# A helical minibinder against a carboxyltransferase domain-containing protein

The target is a carboxyltransferase domain-containing protein from Verrucomicrobiota, and the sequence used may be just one domain of it. Its binding site is formed by two helical stretches and the loops around them.

Target sequence: MQLNVTGAGFLTTIQDFGRVGFRQFGVSSGGALDRHALRIANLLAGNEENTAGLEITHGNVRVRFNDERIICWCGGDYDVQIGTRLIPAGHSTLVSASDDLSISGPRHGCRGWLAISGGINVATVLDSRSTDLRGNFGGLDGRALRDGDIVPLSENSERTNVWIDNLRMERIAQWSAPQT

The starting binder has 65 residues and meets the site with two helices: MDLFAEILKALVKVIQEYEKESGDGGDEDKKFFKRILKNAQKRYKAYEKFKKKKEEEEEEEEEKH

Structure prediction before any mutation:
């Protein structure tokens, strides 16, 4: 259960809400710069709002899945595609094993957030999975992603699996419906 | 009960919280988030229609037996 990072983009890090409540110990909170965009992406991927995802600052990001997932992205005006299919912001999308997701841009805005069902399964450090680039801890080895990285994912919950079944039925309905 | 319906309720709450926190600012982001909600609601309605139609077809087939 993993993401294969075939292209890491300019600056891509693992983030959740950060380390709330550790400022008195000299630890910056960190975390996603726009919590609302991360919350939206997480909810629409079937996750709890504070689930760790990817924070992207400019493309070109490319990731490949090795199992079935729901994804959702939110943020700046990025071009997000699976093959030639453009995925709109806030659009819960079922991805299959060996699907390639590409993220380029943005045309406008600064950061994008990608949520993956089950969430990113890196170790917690001070109650957070967020990357602290200044401190070199959290996320994946305390650094931005690099080409060739493998990012571990947690197992989809039972509720997420039910929703995967629902999204599968929706794909069937869209396939069978008249196109407009 | 339905996870997607619960997600829509939570999404409304997140957008309302954003509106409170941003006050008069953030109009472009408010429009963007509201469009995401509207599109998710439309998708849920389409799914519910498909589910209902499929249940009716199954009932009609059972009644013929």
């Amino acid at each position: 259960m993993q993401l294969n990072v075939t292209g890491a983009g300019f600056l891509t890090t693992i983030q959740d809400f950060g380390r709330v409540g550790f400022r008195q110990f000299g630890v910056s909170s960190g975390g996603a710069l726009d919590r609302h965009a991360l919350r939206i992406a997480n909810l629409l991927a079937g996750n709890e709002e504070n689930t760790a995802g990817l924070e992207i600052t400019h493309g070109n990001v490319r990731v490949r899945f090795n199992d079935e997932r729901i994804i959702c992205w939110c943020g700046g005006d990025y071009d997000v595609q699976i093959g030639t299919r453009l995925i709109p912001a806030g659009h819960s999308t079922l991805v299959s094993a060996s699907d390639d997701l590409s993220i380029s841009g943005p045309r406008h805005g600064c950061r994008g957030w990608l949520a993956i069902s089950g969430g990113i399964n890196v170790a917690t450090v001070l109650d957070s999975r967020s990357t602290d680039l200044r401190g070199n801890f959290g996320g994946l080895d305390g650094r931005a992603l690099r080409d060739g990285d493998i990012v571990p994912l947690s197992e989809n919950s039972e509720r997420t699996n039910v929703w995967i079944d629902n999204l599968r039925m929706e794909r069937i309905a869209q396939w069978s419906a008249p196109q407009t | 009960m339905d996870l997607f319906a619960e997600i829509l309720k939570a999404l409304v709450k997140v957008i309302q919280e954003y509106e409170k926190e941003s006050g008069d600012g953030g109009d472009e982001d408010k429009k963007f988030f509201k469009r995401i909600l509207k599109n998710a609601q439309k998708r849920y309605k389409a799914y519910e229609k498909f589910k209902k139609k499929k249940e009716e077809e199954e009932e009609e087939e059972e009644e013929k037996h």

All structures and binding outcomes here come from computation, with none measured by experiment. Each step makes one substitution in the binder and is compared with the template, the best design up to that point.

## Facing the target's His36, Arg39 and Ile40

Glutamate in place of Tyr18 makes a poorer predicted binder. Both side chains rest against the target's His36 from the first helix, so the contact itself survives. Tyrosine's broad ring probably covers the histidine better than a flexible, charged side chain can.

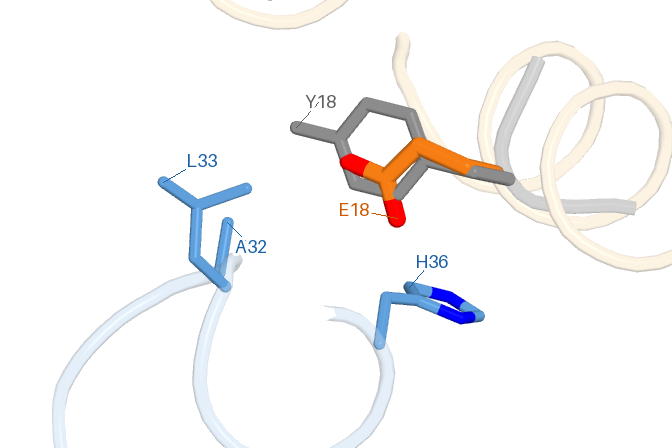
Glutamate in place of binder Tyr18 near target Ala32, Leu33 and His36, with the old side chain gray, the new one orange and target residues blue. Only one of the repeated predictions is pictured each time, with dashes for its possible hydrogen bonds; only those that persist from model to model count as bonds in the text.

With leucine in place of Ile36, on the second helix, predicted affinity is lower. Isoleucine lies against the target's Ile40, Ala89 and Gly90, whereas leucine trades Ala89 for Leu44. Elsewhere, binder Ile7 loses target Leu44 and binder Phe33 loses target His36. The two side chains are equally large and nonpolar, which suggests that shape matters here.

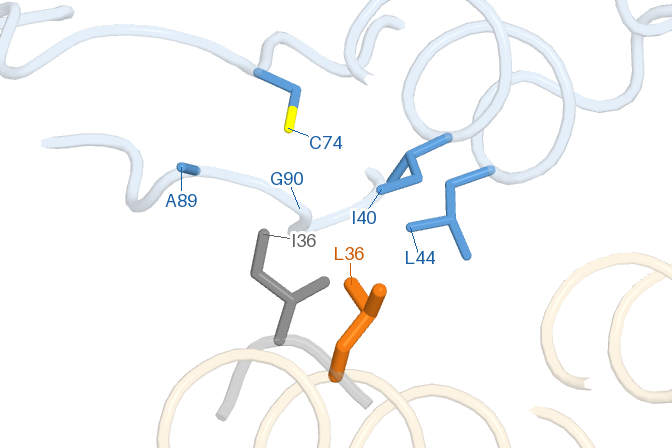
Leucine in place of binder Ile36, with target Ile40, Leu44, Cys74, Ala89 and Gly90.

Alanine in place of Val14 is inferior by the score. Valine touches the target's Arg39 and Ile40, but alanine reaches only Arg39, and binder Ile36 also loses target Ala89. Removing valine's methyl groups probably loosens the nonpolar packing around Ile40.

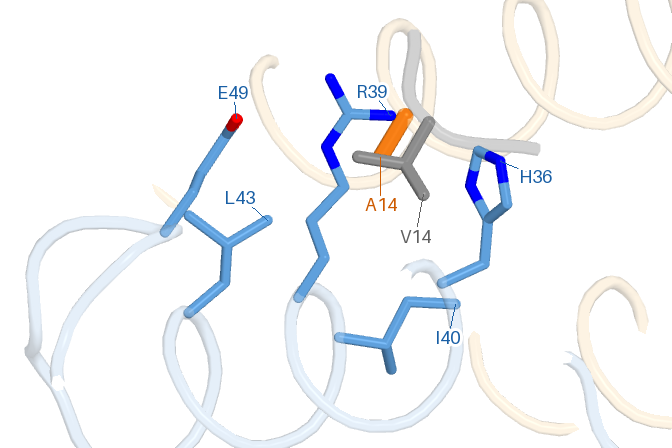
Alanine in place of binder Val14, with target His36, Arg39, Ile40, Leu43 and Glu49.

Methionine in place of Glu17 gives a far poorer predicted binder. Glutamate forms a salt bridge, a pairing of opposite charges, with the target's Arg39, and neutral methionine cannot do so. The variant has no reliably modelled pose, so the lost bridge is a likely cause that cannot be checked against new contacts.

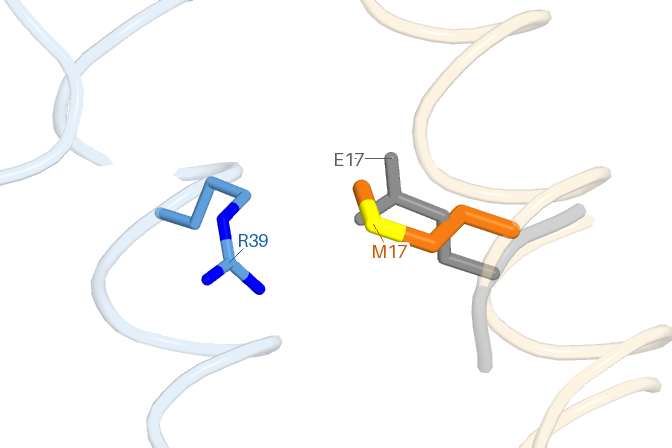
Methionine in place of binder Glu17, with target Arg39.

Arginine in place of Glu21 sends predicted affinity far lower. The glutamate only grazes the target's His36, and the variant cannot be placed on the target with confidence. So faint a contact does not explain the drop, though a positive charge may be unwelcome on a target helix that carries Arg35 and Arg39. The starting design remains the template.

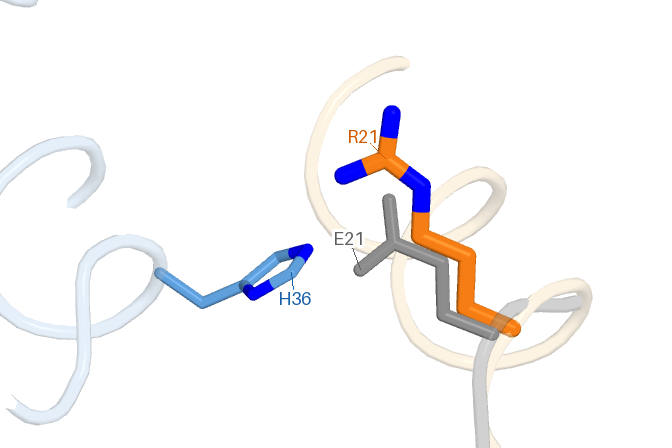
Arginine in place of binder Glu21, with target His36.

## The second helix and the His36 edge

Threonine in place of Phe50 is inferior by the score. The phenyl ring lies on the target's Met169 and Ala173, while threonine makes no lasting contact and is probably too short to reach them. Binder Ile36 also loses target Ala89, and binder Arg43 packs less against target Glu170.

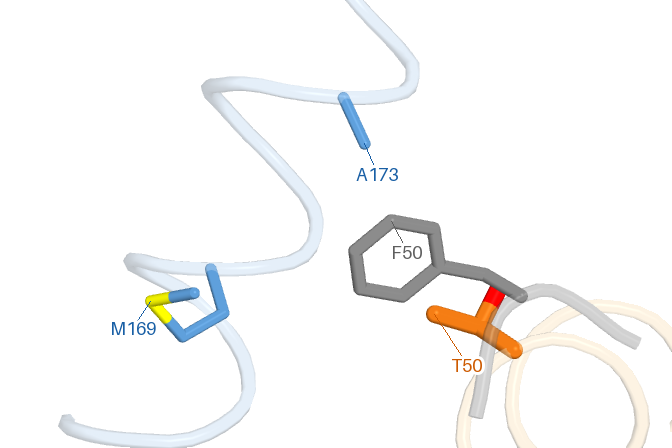
Threonine in place of binder Phe50, with target Met169 and Ala173.

With asparagine in place of Ile36, the design is a much poorer predicted binder and has no dependable pose. A polar amide would have to sit where isoleucine meets the target's Ile40, Ala89 and Gly90, probably giving up water with little in return. Together with the leucine result, this suggests that the position needs both nonpolar character and a particular shape.

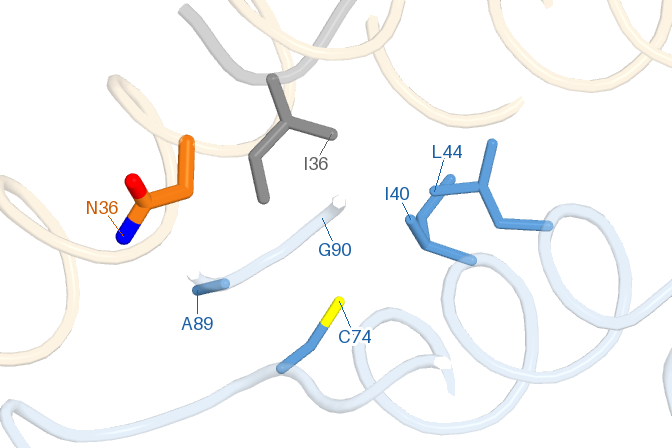
Asparagine in place of binder Ile36, with target Ile40, Leu44, Cys74, Ala89 and Gly90.

Predicted affinity is far lower with histidine in place of Tyr18. The new ring still meets the target's His36, and binder Tyr47 gains target Val162. However, binder Ile7, Phe33 and Ile36 lose target Leu44, His36 and Ala89, respectively. Neither histidine nor glutamate substitutes for tyrosine, so its larger, less polar ring may help seat both helices. The template is unchanged.

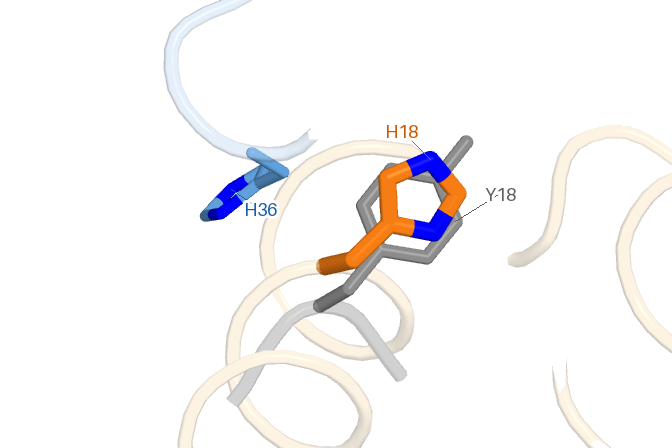
Histidine in place of binder Tyr18, with target His36.

## Around the target's Asn166 and Leu43

Leucine in place of Tyr47 makes a better predicted binder. Tyrosine packs against the target's Asn166 and hydrogen-bonds to it. Leucine gives up that bond but touches Asn166, Met169 and Glu170, and binder Lys51 now reaches Met169 too. A closer fit along this target helix appears to outweigh the hydrogen bond. Leu47 joins the template.

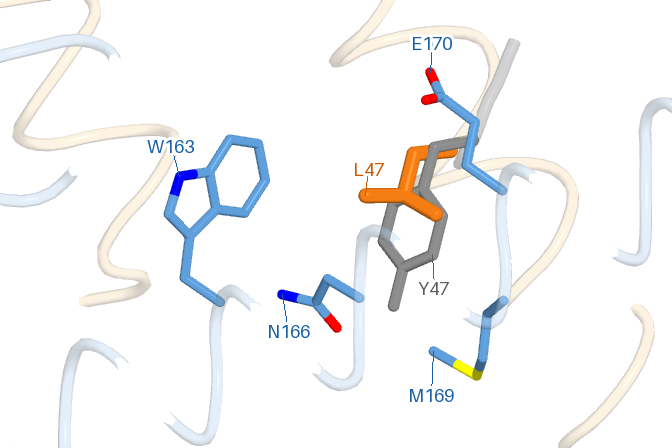
Leucine in place of binder Tyr47, with target Trp163, Asn166, Met169 and Glu170.

Serine in place of Ile7 is superior by the score. Isoleucine rests on the target's Leu43 and Leu44, whereas serine hydrogen-bonds to the backbone of Leu43 and packs against Leu43 and Trp163. Nearby, the backbone of binder Met1 gains a hydrogen bond to target Arg159, and binder Leu3 reaches target Gly46. In exchange, binder Leu11 loses target Leu43 and binder Val14 loses target Ile40.

The small side chain may let the start of the helix settle closer, with its hydroxyl satisfied by the target's backbone. Ser7 is carried forward alongside Leu47.

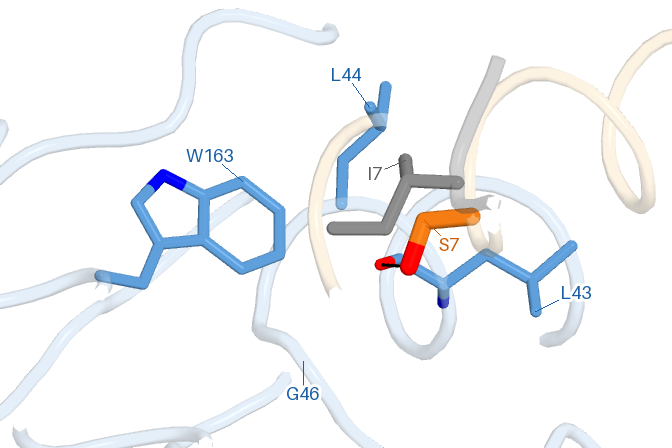
Serine in place of binder Ile7, with target Leu43, Leu44, Gly46 and Trp163.

## Beside the target's Trp175

Asparagine in place of Ala46 leaves predicted affinity about the same. Neither residue holds a steady contact with the target, which probably explains the indifference. Binder Lys54 picks up target Met169 without evident benefit, and the template keeps alanine.

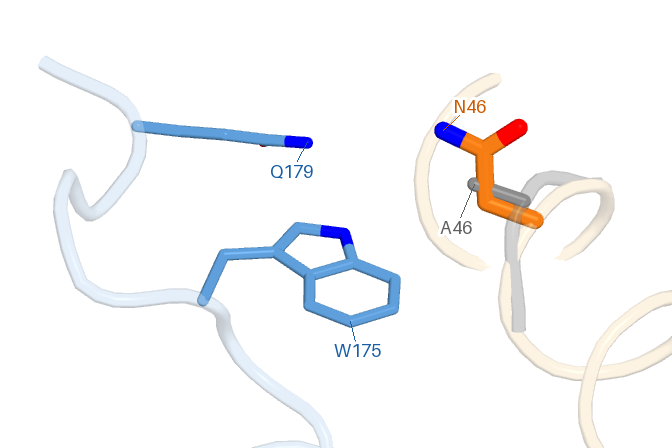
Asparagine in place of binder Ala46, with target Trp175 and Gln179.

Tyrosine in place of Phe50 is comparable by the score. In the current template, phenylalanine touches the target's Met169, Ala173 and Trp175, and tyrosine retains Met169 and Ala173. The added hydroxyl seems tolerated and the Trp175 contact dispensable. Phe50 stays.

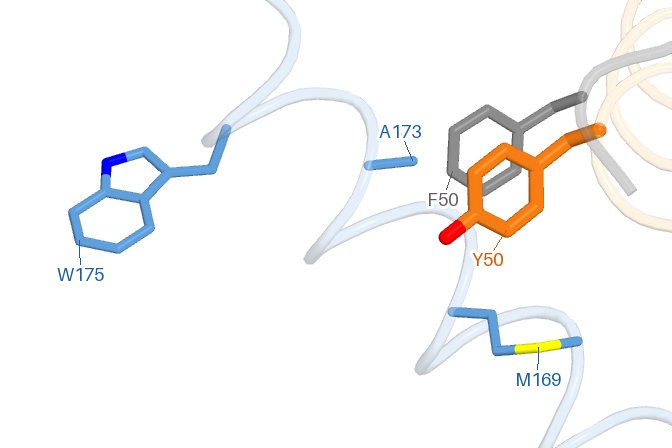
Tyrosine in place of binder Phe50, with target Met169, Ala173 and Trp175.

Serine in place of Ala46 yields an equally good predicted binder, or nearly so, and is not adopted. Like alanine and asparagine, serine finds no stable partner on the target, so this position appears to contribute little.

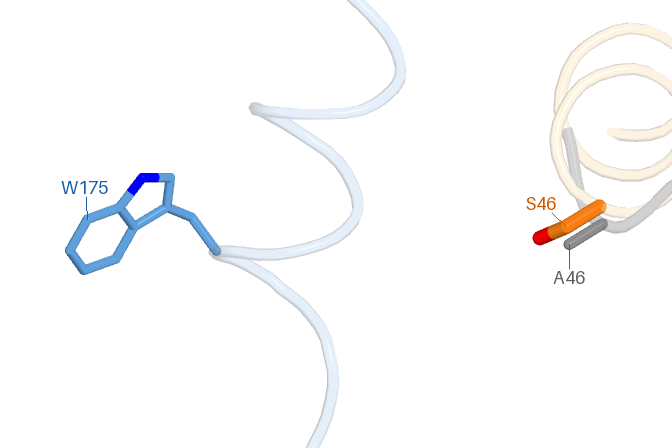
Serine in place of binder Ala46, with target Trp175.

## The target's Arg159 edge

With asparagine in place of Glu6, predicted affinity is much lower. Glutamate forms a salt bridge with the target's Arg159, while the shorter, neutral asparagine has no steady target contact. Binder Met1 loses its backbone hydrogen bond to the same arginine, suggesting that the bridge helps hold this end of the binder in position.

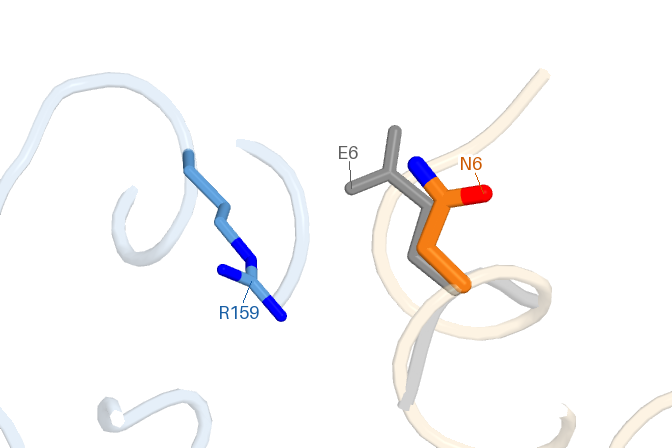
Asparagine in place of binder Glu6, with target Arg159.

Phenylalanine in place of Glu6 is far inferior by the score. The ring only brushes the target's Arg159, binder Met1 again loses its hydrogen bond, and binder Leu3 leaves target Gly46. Since both a small polar group and a large ring fare badly, negative charge is the likely requirement. The template retains Glu6.

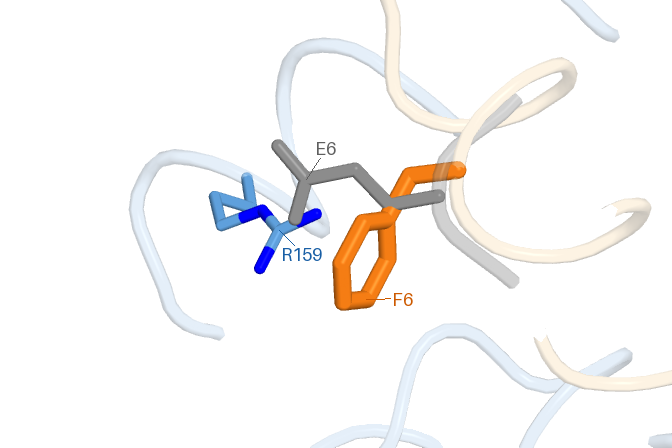
Phenylalanine in place of binder Glu6, with target Arg159.

## Near the target's Ser92, Arg39 and Ala173

Glutamine in place of Arg43 leaves the score essentially level. Arginine packs on the target's His91 and Glu170, hydrogen-bonds to the backbone of Ser92 and forms a salt bridge with Glu170. Glutamine loses Glu170 but keeps His91 and the backbone bond, and also packs on Ser92.

Elsewhere, binder Tyr18, Phe33 and Ala40 gain target Ala32, Leu33 and Leu44, respectively, while binder Ser7 loses target Trp163. Either this salt bridge matters little or the new packing compensates for it. Arg43 is retained.

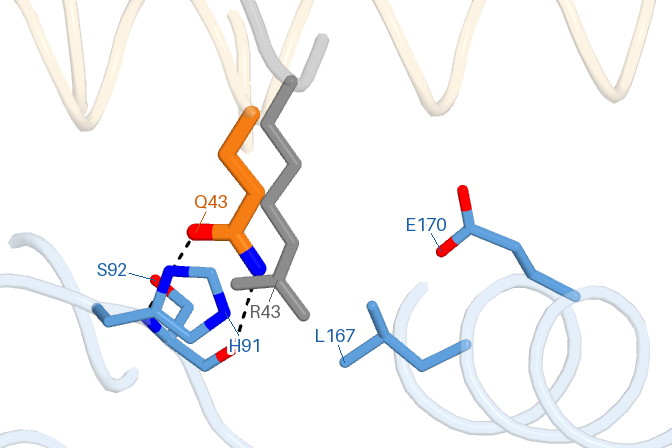
Glutamine in place of binder Arg43, with target His91, Ser92, Leu167 and Glu170.

Tyrosine in place of Val14 produces a poorer predicted binder. Valine now touches only the target's Arg39, whereas tyrosine packs against and hydrogen-bonds to both His36 and Arg39, and binder Leu11 regains target Leu43. Yet binder Glu17 loses its salt bridge to Arg39, binder Ser7 its packing on Leu43, and binder Ile36 its contact with target Ala89. The ring probably gains its contacts at the expense of more useful ones. With alanine apparently too small, valine stays.

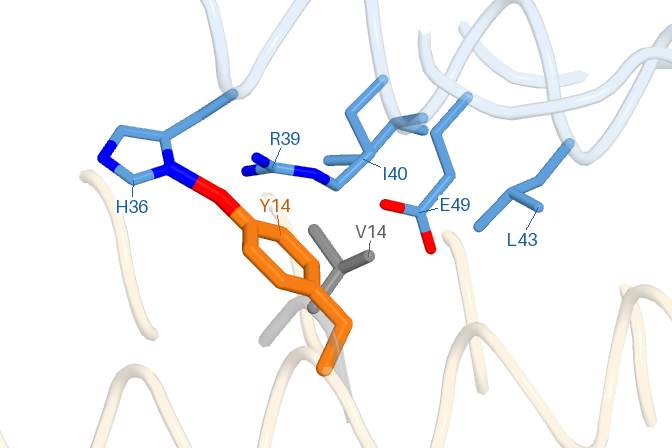
Tyrosine in place of binder Val14, with target His36, Arg39, Ile40, Leu43 and Glu49.

Predicted affinity is about unchanged with arginine in place of Phe50, and the substitution is not kept. Arginine packs on the target's Ala173 but gives up Met169 and Trp175. Phenylalanine, tyrosine and arginine all reach Ala173, while threonine, tried on the earlier template, does not. Reach may therefore matter more than aromatic character.

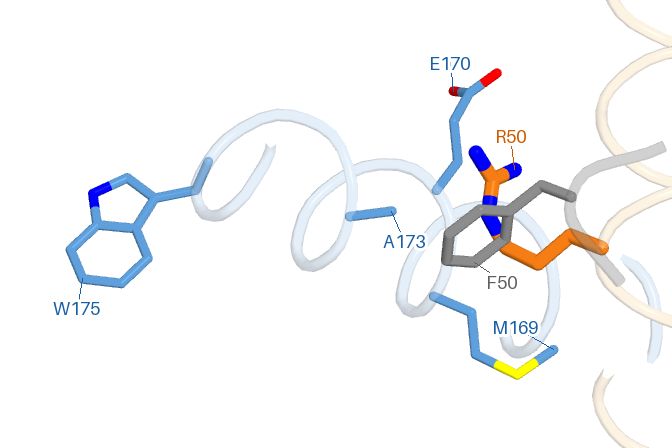
Arginine in place of binder Phe50, with target Met169, Glu170, Ala173 and Trp175.

## The resulting interface

The best design carries leucine in place of Tyr47 and serine in place of Ile7. It is a far better predicted binder than the starting design, and its interface is modelled with confidence.

Final sequence: MDLFAESLKALVKVIQEYEKESGDGGDEDKKFFKRILKNAQKRYKALEKFKKKKEEEEEEEEEKH

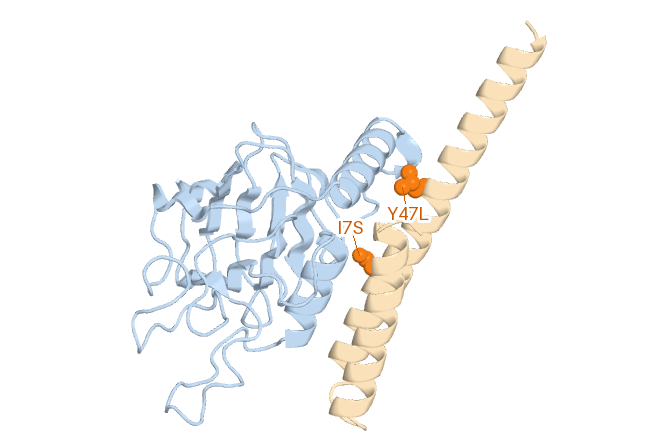
The whole final complex, with the target pale blue, the binder pale orange and the changed side chains, Ser7 and Leu47, as orange spheres.

On the binder's first helix, the predictions favor glutamates at positions 6 and 17, opposite the target's Arg159 and Arg39. They also favor a small hydrogen-bonding serine at 7, against the backbone of target Leu43, a medium-sized valine at 14, and tyrosine at 18 over target His36.

On the second helix, they favor isoleucine at 36 against the target's Ile40, Ala89 and Gly90, leucine at 47 along target Asn166 and Glu170, and a side chain at 50 long enough to reach target Ala173. Position 43 accepts arginine or glutamine, both bonding to the backbone of target Ser92, and position 46 tolerates the small polar residues tried. Binder Leu3, Phe4, Ala10, Leu11, Phe32 and Phe33 add nonpolar packing, although their importance is untested.

The predictions argue against removing the charge at binder position 6 or 17, putting arginine at 21, or replacing Tyr18 with glutamate or histidine. They also disfavor a much smaller or larger residue at 14, a polar or differently branched one at 36, and a short one at 50.